Substitutions in a minibinder against an archaeal FlaD/E domain

The target was the archaeal flagella protein FlaD/E domain-containing protein from Halobacteria.

Target sequence: MSAEGEDRDARIEALGDRAREERERFDPPSDPDERALSYLREGLWPVLAVYIEARSSGERLSRAEHAALEDALNEWLELYALCYGVGIDSEFSVRETAELFVETHNIRDTAQLLTHVPARR

Starting minibinder: SDEIREKLLKAFEFFASLANKTGFGDNPEVSRRMDEIMKEIMNGGDPKEILKSLVKLFLKFLSDIMFDDDSNSEQESELIKAFFEFFKDLNQ

Modelled complex:
């Protein structure tokens, strides 16, 4: 087991743990856009960054790492949607989410396309 | 070998050009980190580790751009697009 593998596993675990902690104390925000952005900054983007880093370096995520990363992804997307008062049962793949980010060039648009919030204008 | 080092230099120059285009090359921390990466390339460092360092540096810069209060959405889109076009070509 390489040092990178141990570091990556810790990053994935921390992302999942923080999402679950945030969910337990979730309180509807007075400024949904601001809170949603913080969840993108602290959750969705770090998850995608782990995935992109691994793919860029030619390292394979183990089956367990991949599952944990997708669990974290979906927990953060559920939190993002809750900022707008919407409960979703999020089951997106991390690969498809990363590909959508690549296509949109925009993390906010990626989240909106997946969750349908906030409502498009 | 010399071929591998030349490929890393090309990747580094692409990333340096991108950083300068977006204004990120003016940041002293960015400049310092890029100098360190260049030294690793010239000293025959492990190509895989050097590539990892470059990718980590750019993902950090993407994060800073995407979540900066003064972010320019056009600059953000250009950076993201250029990075993934280069990465796509690199993996072919």
């Amino acid at each position: 087991m390489s040092a990178e593998g141990e570091d990556r596993d810790a990053r994935i675990e921390a992302l999942g743990d923080r999402a679950r902690e945030e969910r337990e104390r979730f309180d509807p925000p007075s400024d949904p856009d601001e809170r949603a952005l913080s969840y993108l900054r602290e959750g969705l983007w770090p998850v995608l960054a782990v995935y992109i880093e691994a793919r860029s370096s030619g390292e394979r995520l183990s089956r367990a790492e991949h599952a944990a990363l997708e669990d974290a992804l979906n927990e953060w997307l559920e939190l993002y949607a809750l900022c707008y008062g919407v409960g979703i049962d999020s089951e997106f793949s991390v690969r498809e989410t990363a590909e959508l980010f690549v296509e949109t060039h925009n993390i906010r648009d990626t989240a909106q396309l997946l969750t349908h919030v906030p409502a498009r204008r | 070998s010399d071929e591998i080092r030349e490929k890393l230099l090309k990747a580094f120059e692409f990333f340096a050009s991108l950083a300068n285009k977006t204004g990120f090359g003016d940041n002293p921390e960015v400049s310092r980190r890029m100098d360190e990466i260049m030294k690793e390339i010239m000293n025959g460092g492990d190509p895989k580790e050097i590539l990892k360092s470059l990718v980590k540096l750019f993902l950090k810069f993407l994060s800073d751009i995407m979540f900066d209060d003064d972010s320019n959405s056009e600059q953000e889109s250009e950076l993201i697009k250029a990075f993934f076009e280069f990465f796509k070509d690199l993996n072919q």

All structures and effects were computed, not measured, with each effect drawn from a comparison of predicted interfaces.

Round 1 introduced L51→Y, F67→Y and F84→Y into the binder. L51 had grazed target S56, F67 had nestled among target L37, L40, R41, W45 and I107, and F84 had rested on target I52, F101 and V102. The variant was predicted to bind far more weakly than the starting template and had no reliable placement. Both phenylalanines had occupied largely nonpolar sites, where an added hydroxyl may have lacked a partner.

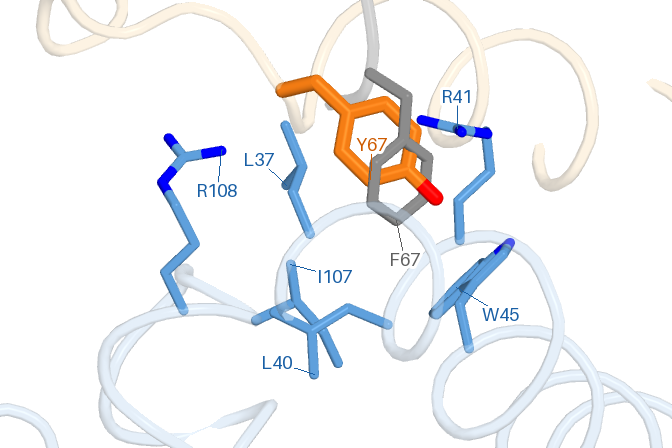
F67→Y on the template's pose near target L37, L40, R41, W45 and I107, with the old side chain gray, the new one orange and target residues blue. Throughout, dashed lines are the polar contacts of just the one model drawn; the description keeps to bonds found in a majority of the models.

Round 2 paired L59→G with F87→M. In helix 3, L59 had leaned on target W45, I52 and E53; in helix 4, F87 had met target S56. The pair was expected to reduce affinity sharply, and its binding position was uncertain. Glycine removes the side chain and destabilizes helices, either of which could have mattered.

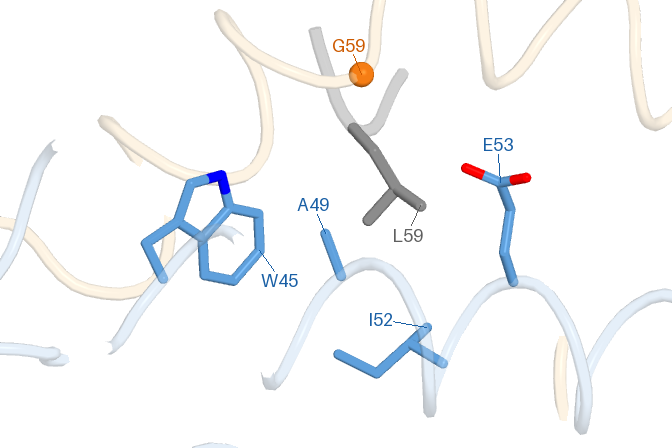
L59→G on the template's pose beside target W45, A49, I52 and E53.

Round 3 combined L59→V, at the leucine facing target W45, I52 and E53, with E76→Q, whose glutamate had formed a salt bridge with target R108. This design was predicted to bind more tightly and became the template. V59 sat against target A49 and E53, while Q76 hydrogen-bonded to the backbone of target H105. Binder S63 gained a hydrogen bond to target W45 and binder K52 settled against target E59, although binder F87 drew back from target S56. The shorter valine may have let the helix seat better, but neither substitution was tested alone.

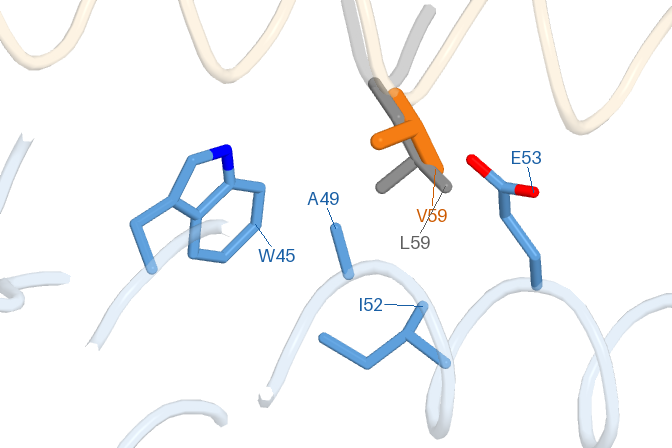
L59→V with target W45, A49, I52 and E53.

In round 4 the substitutions were L51→V, F67→M and I80→F. L51 now lay against target S57, F67 filled its site beside target W45, and I80 touched target F101 and H105. The result scored far below the template, with no dependable pose. Methionine may have replaced the flat ring poorly, or phenylalanine may have crowded position 80.

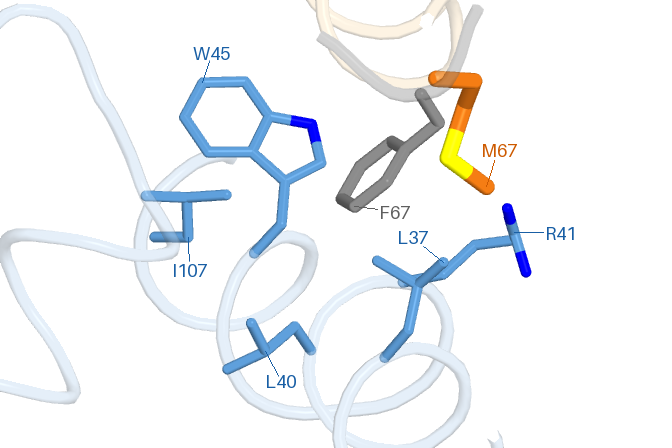
F67→M on the template's pose among target L37, L40, R41, W45 and I107.

Round 5 tested L51→W and N91→Y. L51 had contacted target S57, and N91 had hydrogen-bonded to the backbone of target S56. Together they were predicted to be neutral, so the template stayed. W51 kept the S57 contact and bonded to the S56 backbone itself, while Y91 reached target E99 and V102. This edge of the interface apparently had room for large rings without rewarding them.

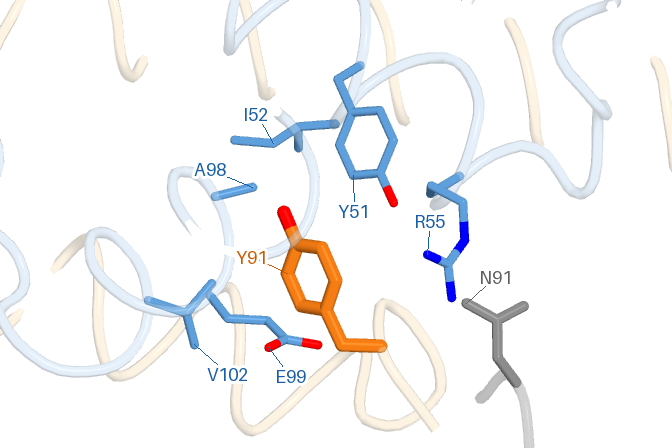
N91→Y, with the old binder overlaid on the new pose, near target Y51, I52, R55, A98, E99 and V102.

Round 6 made E3→K in helix 1 and F86→L in helix 4, where neither residue had touched the target consistently. Affinity was expected to stay about the same, and the template was retained. The new side chains also made no lasting contact, which probably explained why even a charge reversal mattered little.

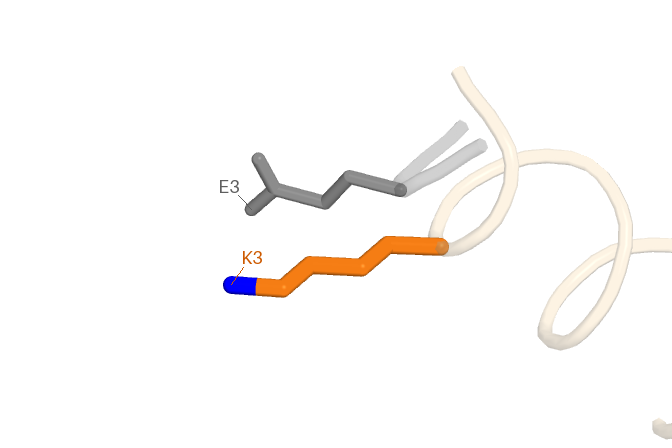
E3→K, with no target residue near enough to be drawn.

Round 7 brought L62→R and I80→L. L62 had rested on target W45, and I80 on target F101 and H105. The combination was predicted to be strongly deleterious, and no trustworthy complex emerged. Arginine put a charge into a nonpolar contact, while leucine branches differently from isoleucine and may have fitted poorly.

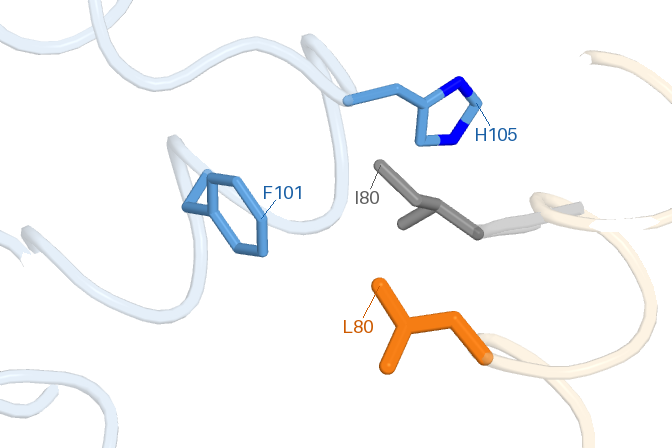
I80→L on the template's pose next to target F101 and H105.

Round 8 replaced two serines through S63→W and S77→H. S63 had hydrogen-bonded to target W45, and S77 had both bonded to and nestled against target H105. The variant was predicted to bind much worse. W63 lay across target R41 and W45 and bonded to the R41 backbone, and H77 still touched target H105, but both original hydrogen bonds were gone. Small polar side chains may have allowed a close approach that rings prevented.

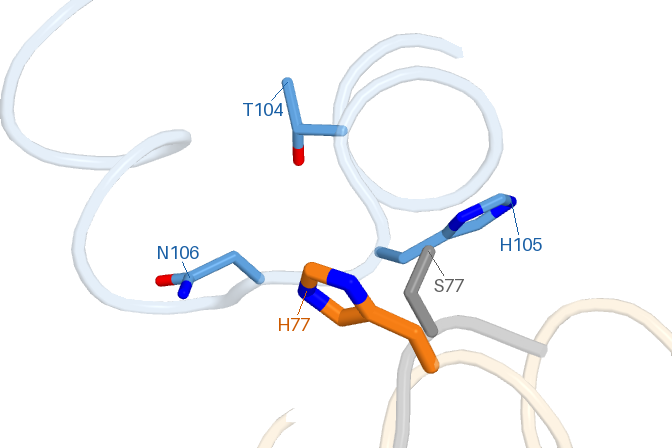
S77→H beside target T104, H105 and N106.

Round 9 joined F67→H to F87→M. F67 had spanned target L37, L40, R41, W45 and I107, whereas F87 only brushed target S56. A large loss of affinity was predicted. H67 hydrogen-bonded to and leaned on target R41 but left its hydrophobic neighbors, and M87 remained marginal. Binder K52 gained packing against target E4, but binder I80 and F84 lost target F101, and binder S77 lost its bond to target H105. The smaller, polar ring probably anchored the binder poorly, with effects reaching helix 4.

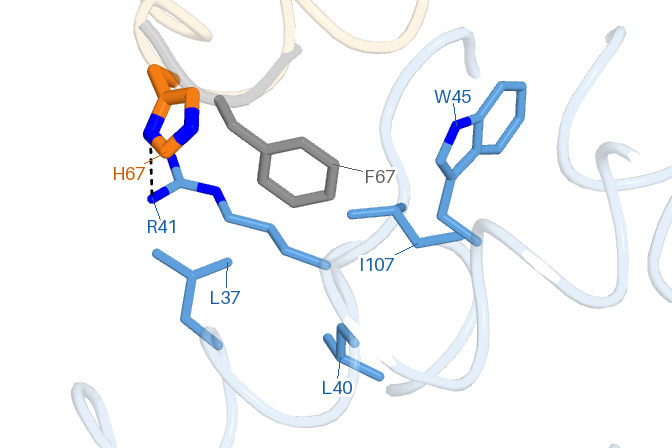
F67→H among target L37, L40, R41, W45 and I107.

Round 10 tried S63→L and F83→M. S63 had supplied a hydrogen bond to target W45, and F83 had lightly touched target S56. This design scored well below the template, by a large margin, and could not be placed reliably. Like tryptophan before it, leucine may have been too bulky at position 63, though the loss of F83 could also have contributed.

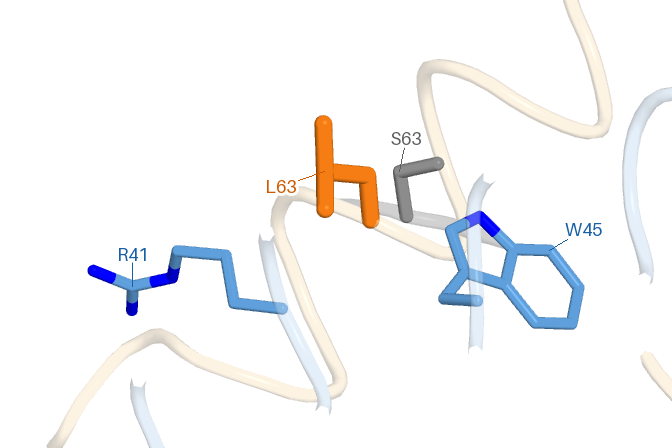
S63→L on the template's pose near target R41 and W45.

Round 11 comprised K48→R, L62→M and F87→I. K48 had made no stable contact, L62 had lain on target W45, and F87 had skimmed target S56. The set was expected to enhance affinity, and all three substitutions entered the template. M62 stayed on target W45, I87 made firmer contact with target S56, and R48 remained unengaged. Flexible methionine may have followed the tryptophan ring more closely, or compact isoleucine may have seated better.

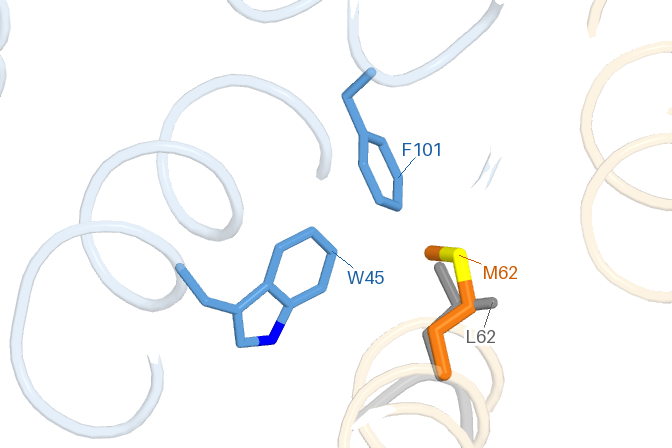
L62→M with target W45 and F101.

Round 12 applied D69→R in a loop and S73→K in helix 4, neither previously in steady contact with the target. The variant was predicted to bind better and took over as the template. R69 still had no regular partner and K73 only grazed target N106, but binder F83 now rested on target I52 and S56. The substituted residues' own contacts did not explain the gain; added positive charge may have suited this acidic target.

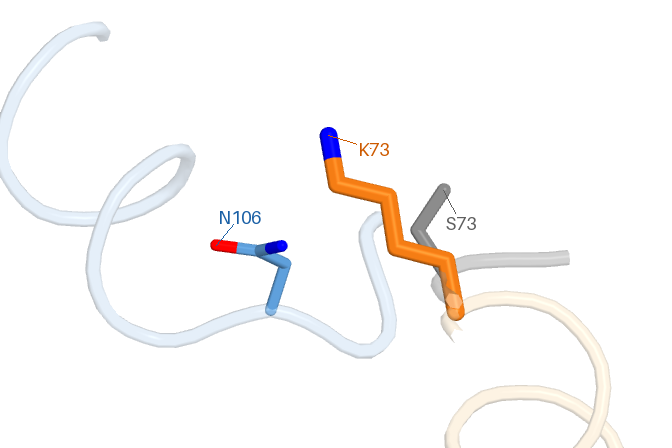
S73→K near target N106.

Round 13 carried K52→R, Q76→M and F84→I. K52 had formed salt bridges with target E4 and E59, Q76 had bonded to the backbone of target H105, and F84 had covered target I52, F101 and V102. Much weaker binding was predicted. R52 bridged only to E59 and merely lay against E4, M76 hardly reached H105, and I84 kept only V102. A new hydrogen bond from binder R48 to the backbone of target S57 apparently could not offset these losses.

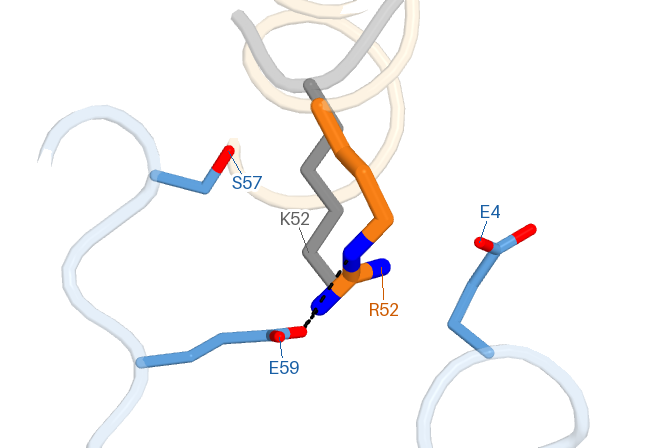
K52→R with target E4, S57 and E59.

Round 14 grouped V55→A, M62→E and F67→M. V55 had contacted target E53 and S56, M62 had rested on target W45, and F67 had occupied the neighboring hydrophobic site. These changes were predicted to be highly deleterious, leaving the pose unresolved. Each gave up nonpolar bulk or shape, and glutamate, like arginine earlier, put a charge at position 62.

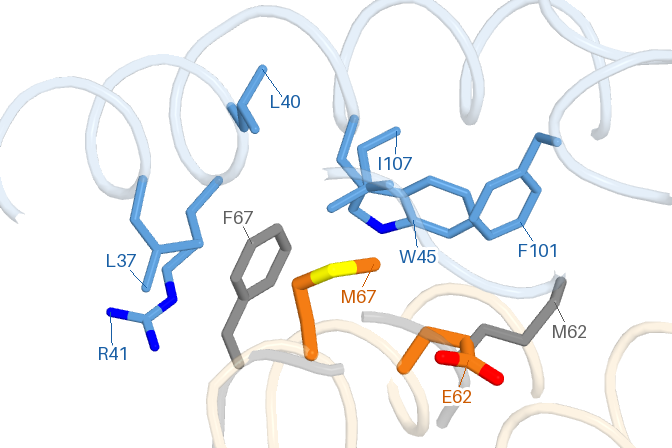
F67→M and M62→E on the template's pose near target L37, L40, R41, W45, F101 and I107.

Round 15 coupled K56→S with F84→Y. K56 had only brushed target E53, while F84 had engaged target I52, F101 and V102. The pair was expected to reduce affinity. Binder S56 still brushed target E53, but Y84 retained only target V102. The hydroxyl may have displaced the ring from its nonpolar site, although losing the lysine's charge could also have counted.

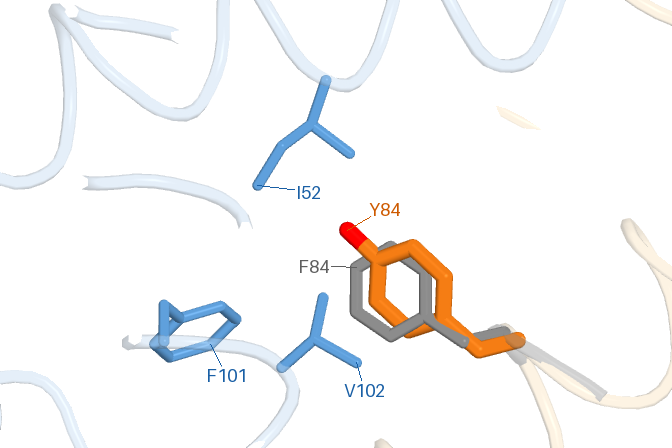
F84→Y beside target I52, F101 and V102.

Round 16 introduced K52→N, V59→Y and F67→W. K52 had paired with target E4 and E59, V59 had fitted against target A49 and E53, and F67 had sat among target L37, L40, R41, W45 and I107. The variant scored far below the template and yielded no credible pose. Asparagine could not form salt bridges, and the larger rings may have overfilled their sites.

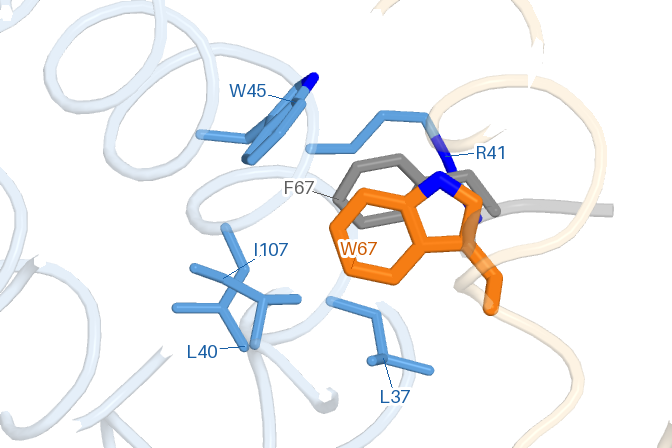
F67→W on the template's pose among target L37, L40, R41, W45 and I107.

The best design was the round 12 template, carrying K48→R, L59→V, L62→M, D69→R, S73→K, E76→Q and F87→I. It was predicted to bind far more tightly than the starting minibinder, with a confidently modelled interface.

Final minibinder: SDEIREKLLKAFEFFASLANKTGFGDNPEVSRRMDEIMKEIMNGGDPREILKSLVKLFVKFMSDIMFDRDSNKEQQSELIKAFFEFIKDLNQ

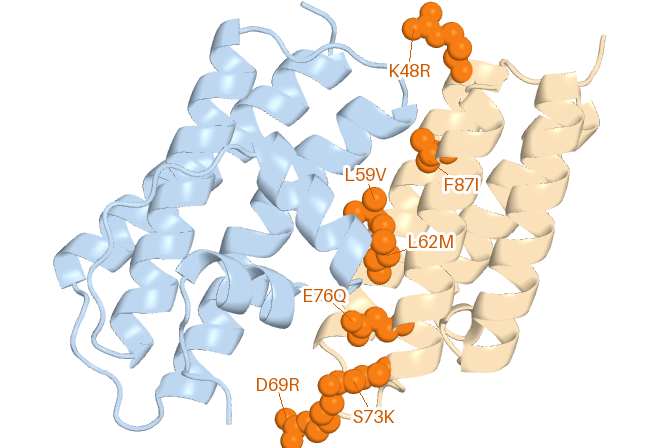
The final complex, with the target pale blue, the binder pale orange and side chains that differ from the start as orange spheres.

Because substitutions came in groups, preferences at single positions remained inferences. The predictions favored a hydrophobic face on binder helices 3 and 4, with phenylalanine at 67 in the target site around L37, L40, W45 and I107, and at 84 against target I52, F101 and V102. Around these, they favored compact valine at 59, uncharged methionine at 62 and small serine at 63, the last two beside target W45, and isoleucine at 80 and 87. Binder V55, M66 and F83 completed that face.

At the rim, the predictions favored binder K52 between target E4 and E59, binder Q76 and S77 hydrogen-bonding to target H105, and possibly extra positive charge nearby. They argued against replacing F67, F84 or I80, even with similar residues, and against charge at 62, bulk at 63, and either glycine or a large ring at 59.